# Designing a minibinder against AlkB

The target is the alkylated DNA repair dioxygenase AlkB.

Target sequence: MYDLFNPVPDDLDNIPSVNEEVDFSEIKGLQYIPSFITRSEEINLIGAINSEPWLDDLKRRVQHYGYKYDYRARSLNYSMFLGNLPVWVYPILRKIRHRNIIHEDADQLIVNEYLPGQGIANHVDCQPCFGETIFSLSLGSTCVMDFINIETKEVKSILLEPRSLIVMSDEARYKWSHGISGRKSDVYRGKTISRTTRISLTFRKVIFS

Starting binder sequence: MSLEEELRRMQAIARILVRIQQRLRRRALKSEGGEEGEETRAMLRVVSPLLIAVVERVEALQAELRRRQ

Modelled complex:
């Protein structure tokens, strides 16, 4: 199952996104790409991720690649180099490059596991630490992500679907905080959706001044 | 050496380098400072580019073999 070079054959999945009618232009620089990866790619990623040790530095489990970010100090230490990103994300990085989504390659990856009831407080990623574009791939469970405008306090919510990519640049990166409430279920467009285990892969470019 | 034999050998090398990088990364996470930590990070700066090169060769070989089918 965790074979780097002999993946499970791709399956065709034409399930429509629940976000087909959402106007992402309401937050400048926010892009949502449903079904960015296939089910086979998701299975391979989950297998590779679970073959690595998890850290419990936060209430949720995490894995660090590239450079370690200190969540308690909210800082990046240059001496915390961890090697290049793992090879099992290279197909994803090639897809992102092909889409012309970013102009600099990511060199940091944080893998988060969210069990039902776990979340992350609304925040803007460290402005002097990371580049202009942050992108995150969702695996497993759905969950609602809340965007809160830091000036107006307007709230916009997006259901993150499995195998989707969310891209935050411009205002989405700098003017809106993002977070996940610690709930066991979400209400989205009138439907209650129970959470199960979600894994996110968040990619960033480290800035060294 | 045939393309199939080269592919098999490069895949085996890649699997070994992946395990080495995993061990070094784990050690780096535990050893944040000092001489041992710096030695581990120096090894990562050698192993990581080597692994990338091997993986790229594997992918090139796989693409060539698909073209010949």

All structures and binding outcomes here are predictions from modelled target–binder complexes, not measurements.

## The binder's two helices

Q: What happens when the starting binder, the initial reference, takes V to A at position 55 and E to N at position 59?

A: Computed binding goes down sharply, and the variant cannot be placed reliably on the target. In the reference, these helix 2 residues rest against target V87 and form a salt bridge with target R94, respectively. Alanine offers less nonpolar surface and asparagine has no charge, so either could be responsible. Neither is kept.

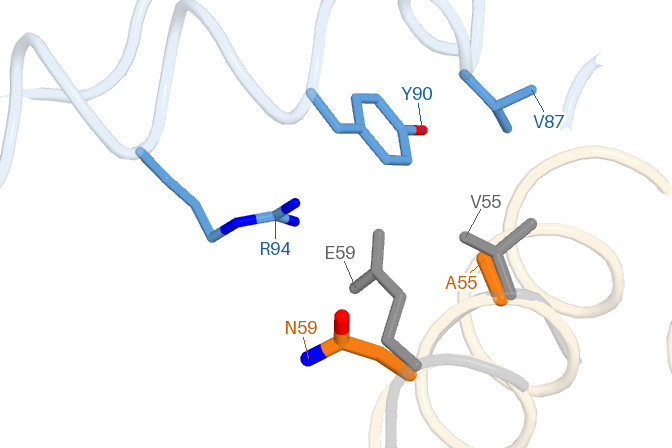
V to A at 55 and E to N at 59, overlaid on the reference pose near target V87, Y90 and R94, with old side chains gray, new ones orange and target residues blue. Each close-up shows one of several predicted models, with close polar atoms joined by dashes; the discussion ignores those that don't recur across predictions.

Q: How does the binder fare with L to Q at position 29 and R to F at position 41?

A: It ranks much worse, with no dependable binding pose, and the reference stands. Binder L29, on helix 1, lies against target L82. Binder R41, on helix 2, hydrogen-bonds to the backbone of target S79 and touches F81. Glutamine makes a nonpolar contact polar, while phenylalanine cannot donate that hydrogen bond. Their effects cannot be separated.

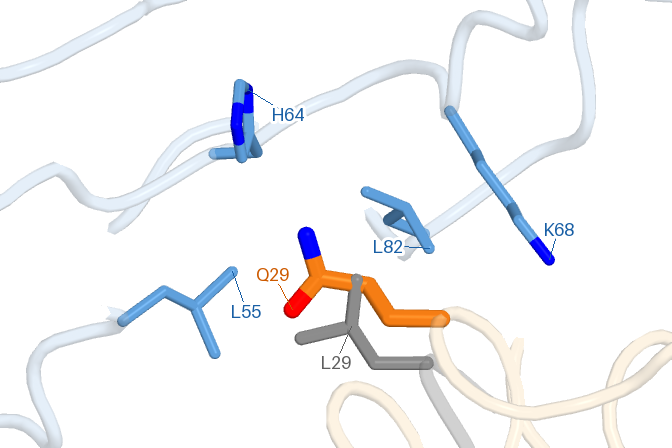
L to Q at 29, beside target L55, H64, K68 and L82.

Q: What follows from R to E at position 25 alone?

A: The replacement is predicted to be very harmful and is discarded. Binder R25, on helix 1, forms a salt bridge with target E52, hydrogen-bonds to the H64 backbone and leans on Y65 and L82. The variant has no trustworthy pose, but glutamate would probably repel E52 and could not donate the hydrogen bond.

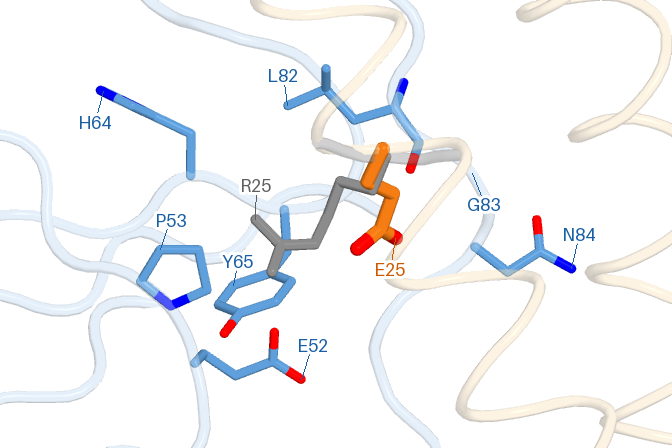
R to E at 25, overlaid on the reference pose near target E52, H64, Y65 and L82.

## The binder's loop

Q: What is the effect of E to P at position 32?

A: The variant ranks better and becomes the reference. Neither residue makes a lasting contact with the target, so contacts do not explain the gain. Proline restricts the backbone and might steady this loop.

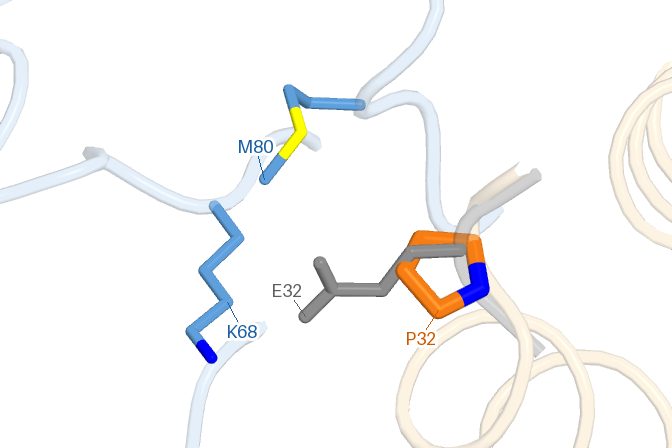
E to P at 32, with target K68 and M80.

## Facing target E52 and the N84–Y90 stretch

Q: How does the interface respond to Q to H at position 22 and I to W at position 52?

A: The modelled interface deteriorates, so both are dropped. Binder H22 keeps the hydrogen bond to target E52 but loses glutamine's close packing there. Binder W52 still meets target Y90 but no longer N84. Elsewhere, binder R15 gains contact with target F5, while binder L29 leaves target K68. The rings may fit less well than the side chains they replace, though neither was tested alone.

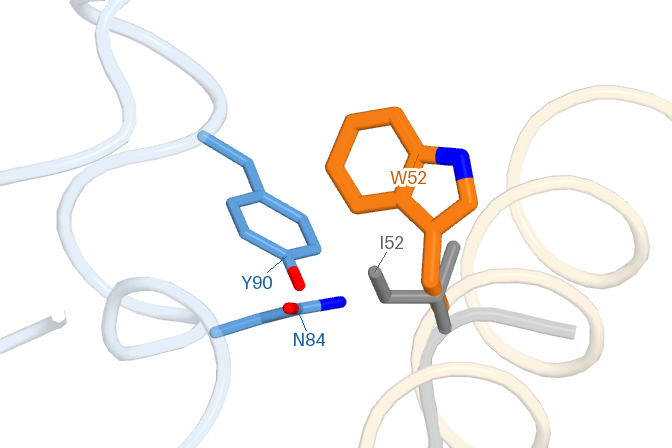
I to W at 52, beside target N84 and Y90.

Q: What about V to I at position 18 with S to D at position 48?

A: This pair is expected to enhance affinity and is carried forward. On helix 1, binder V18 only grazes target V87, whereas the longer isoleucine settles against it. On helix 2, D48 preserves serine's contact and backbone hydrogen bond with target N84 and also reaches G83.

Binder R15 gains a salt bridge with target D3 and contact with F5, while binder L44 and I52 lose touch with target F81 and N84, respectively. Closer packing at 18 and 48 may explain the gain, but neither can claim it alone.

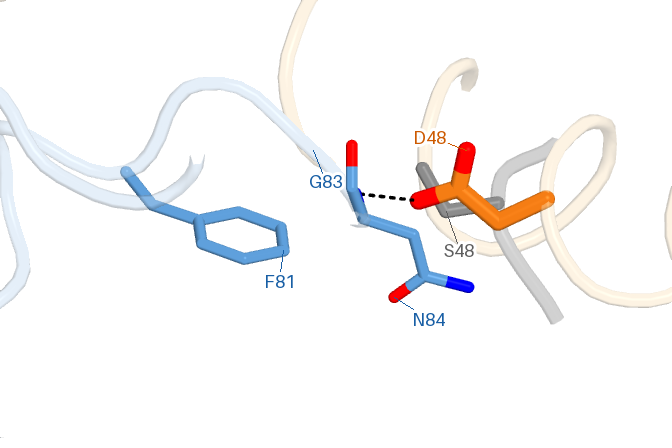
S to D at 48, beside target F81, G83 and N84.

Q: Where do R to A at position 19, Q to R at position 22 and I to L at position 52 lead?

A: Computed binding goes up, and all three enter the reference. Binder position 19 has no persistent target contact before or after, and L52 meets target Y90 as isoleucine did. The clearest change is at 22, where arginine turns a hydrogen bond with target E52 into a salt bridge and lies against P53. A positive charge plausibly suits this acidic spot, although binder R25 loses its own bridge to E52 and the replacements are not isolated.

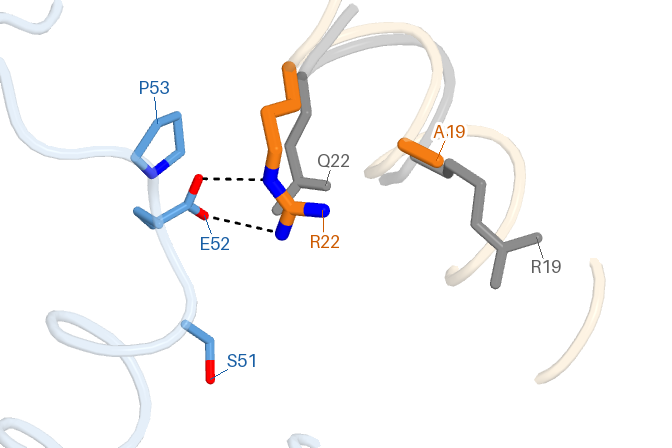
Q to R at 22 and R to A at 19, near target S51, E52 and P53.

Q: What comes of R to S at position 15, A to P at position 28 and D to Y at position 48?

A: The variant ranks far worse and yields no credible pose, so the reference is unchanged. Serine may be too short to reach target F5 as binder R15 does. Binder A28 only brushes target F81 and L82, but proline there could distort helix 1. Tyrosine may crowd the target's G83–N84 loop, where D48 fits. Any of these could contribute.

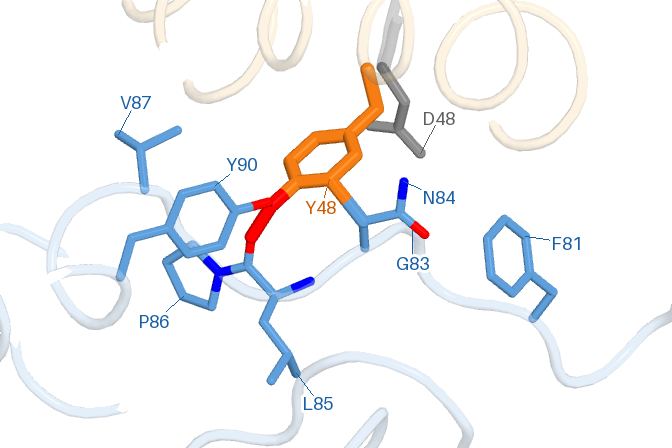
D to Y at 48, near target F81, G83, N84 and V87.

## Around target F5, P53 and L82

Q: What results from R to M at position 26 and V to M at position 55?

A: The modelled interface improves, making this the new reference. Binder R26 hardly reaches target P53, whereas M26 rests on its ring. Binder M55 retains valine's contact with target V87 and extends to F5. Flexible, nonpolar methionine seems suited to both surfaces. Binder R25 also recovers its salt bridge with target E52 and its hydrogen bond to the H64 backbone, so the benefit may have several sources.

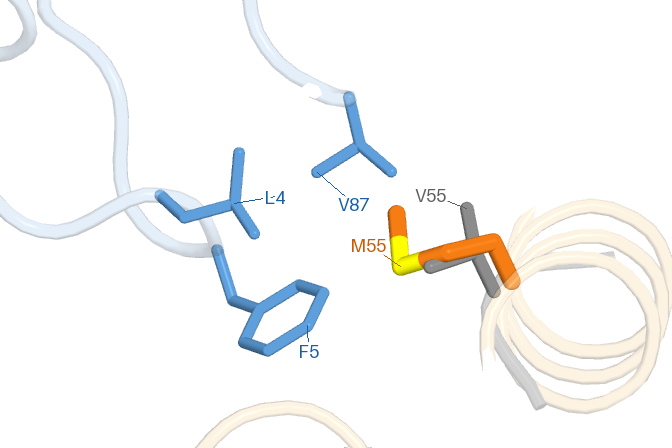
V to M at 55, beside target L4, F5 and V87.

Q: How do R to W at position 15 and L to F at position 29 compare with the reference?

A: They rank about the same and are not adopted. Binder W15 spreads beyond target F5 to Y2, D3 and L4. Binder F29 keeps leucine's contacts with target H64, K68 and L82, adding L55 and a hydrogen bond from its own backbone to K68. However, binder R25 loses its hydrogen bond to target H64, which may offset the extra packing.

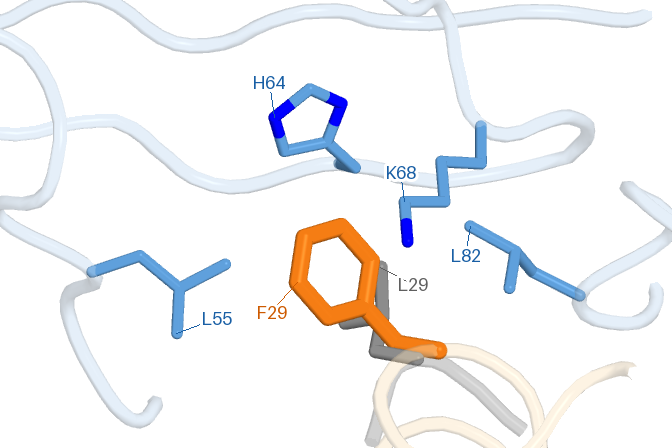
L to F at 29, among target L55, H64, K68 and L82.

Q: What happens with R to H at position 22, R to P at position 25 and D to F at position 48?

A: Together they are expected to reduce affinity greatly, and are set aside. No reliable pose emerges. The variant removes both arginines that pair with target E52, and proline may also bend helix 1. Phenylalanine at 48 is bulky and lacks a polar group to meet the target's N84 backbone. The blame cannot be apportioned.

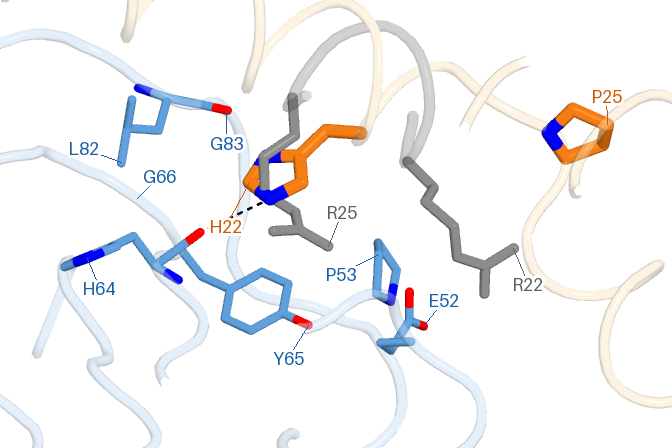
R to H at 22 and R to P at 25, near target E52, P53, H64 and Y65.

Q: What does M to Y at position 55 do alone?

A: It is predicted to be harmless but no real help, so methionine stays. Tyrosine keeps the contacts with target F5 and V87 and adds Y90. The site appears to have room for a ring without rewarding it.

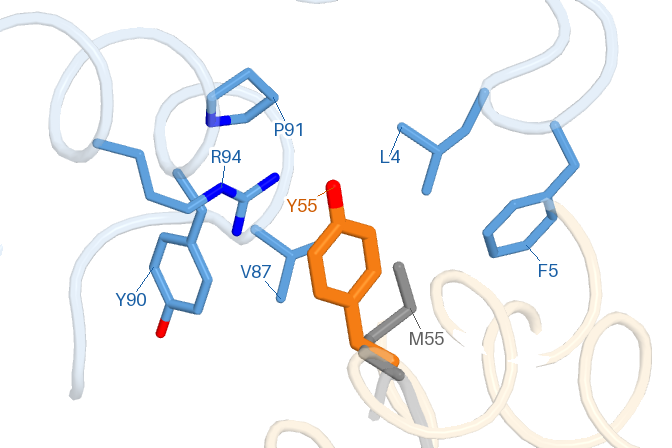
M to Y at 55, near target F5, V87 and Y90.

Q: How does L to Y at position 29 work out alongside L to V at position 52?

A: Computed binding holds roughly level, and the reference remains. Binder Y29 keeps leucine's contacts, reaches target L55, and hydrogen-bonds to D57 and, through its backbone, to K68. Meanwhile, the shorter V52 only skims target N84 and Y90, and binder R25 again loses its hydrogen bond to target H64. Gains and losses may cancel.

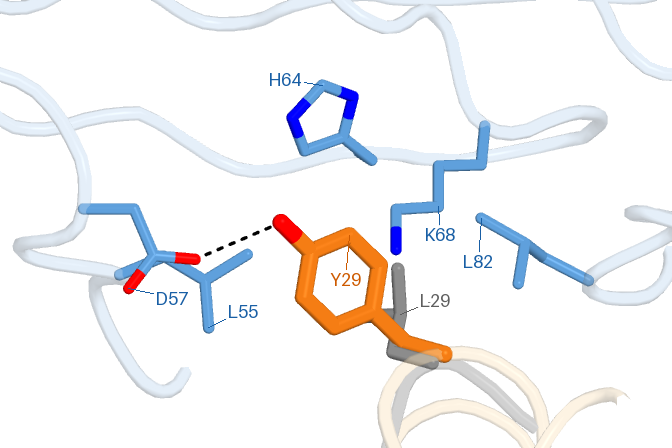
L to Y at 29, among target L55, D57, H64, K68 and L82.

Q: What changes with R to K at position 41 and L to M at position 44?

A: The modelled interface is about as good as before, and neither is retained. Binder K41 preserves the hydrogen bond to the target's S79 backbone and the F81 contact, but loses packing against S79. Binder M44 adds target F81 to leucine's L82 and G83 contacts, while binder D48 slips off G83. Both replacements conserve the chemistry, which probably explains the tolerance.

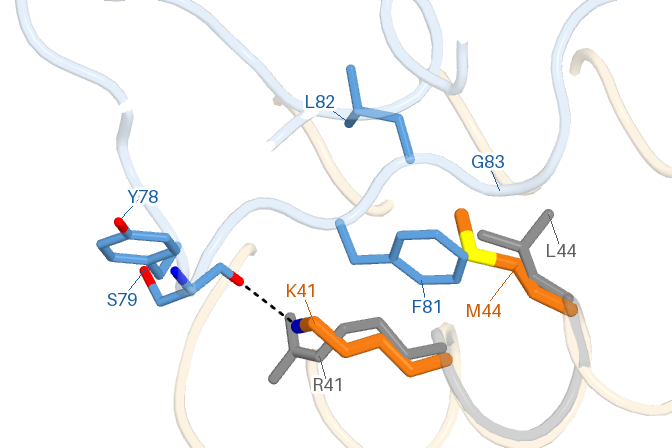
R to K at 41 and L to M at 44, near target S79, F81, L82 and G83.

Q: What is the result of R to H at position 15?

A: Predicted affinity is essentially unchanged, so arginine stays. Both side chains lie against target F5, suggesting that this contact does not require arginine's positive charge.

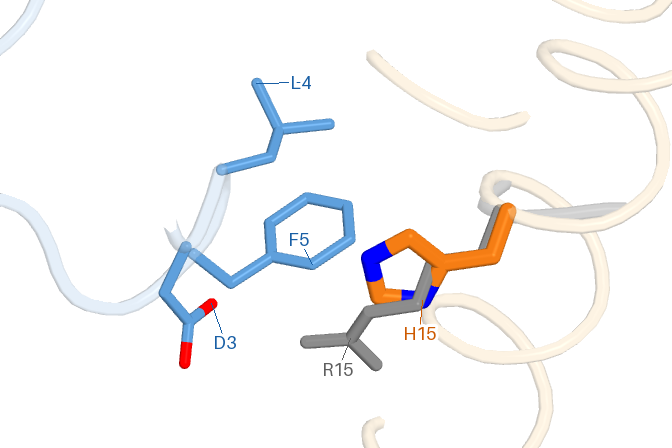
R to H at 15, beside target D3, L4 and F5.

## What AlkB wants from a binder

The best design is the reference reached with methionine at 26 and 55. It also carries I18, A19, R22, P32, D48 and L52, ranks far better than the start, and has a confidently predicted interface.

Final binder sequence: MSLEEELRRMQAIARILIAIQRRLRMRALKSPGGEEGEETRAMLRVVDPLLLAVMERVEALQAELRRRQ

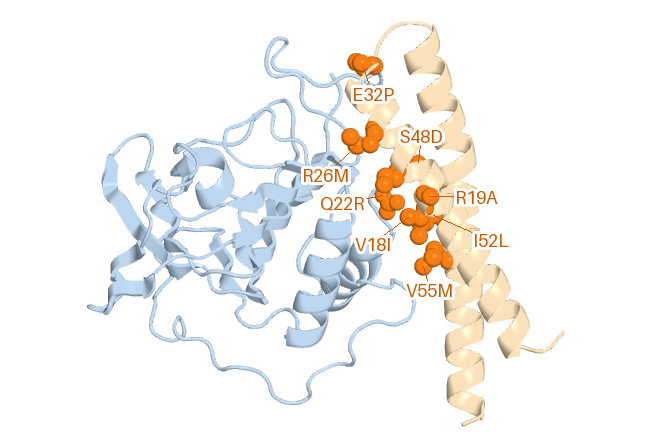
The final complex, with the target pale blue, the binder pale orange and side chains that differ from the start as orange spheres.

The predictions favor arginine at binder positions 22 and 25, facing target E52, with R25 also bonding to the H64 backbone. Charge reversal at 25 is the one large loss traced to a single replacement. The other favored polar contacts are arginine or lysine at 41 for the target's S79 backbone, a compact polar residue such as aspartate at 48 for N84, and glutamate at 59 for R94.

Around these, the models favor nonpolar side chains: binder I18, L51 and M55 on target V87, M55 and V58 on F5, M26 on P53, L29 and L44 on L82, and L52 on Y90. Binder Q11 and R15 also cover target F5, and binder R45 meets target Y78. Rings at 15, 29 and 55 appear tolerated without a net gain.

Proline is favored in the loop at 32, but prolines within helix 1 and aromatics at 48 appear only in variants that rank far worse. These seem best avoided, as does stripping the contacts at 29 and 41 or at 55 and 59, though all such warnings come from combined replacements.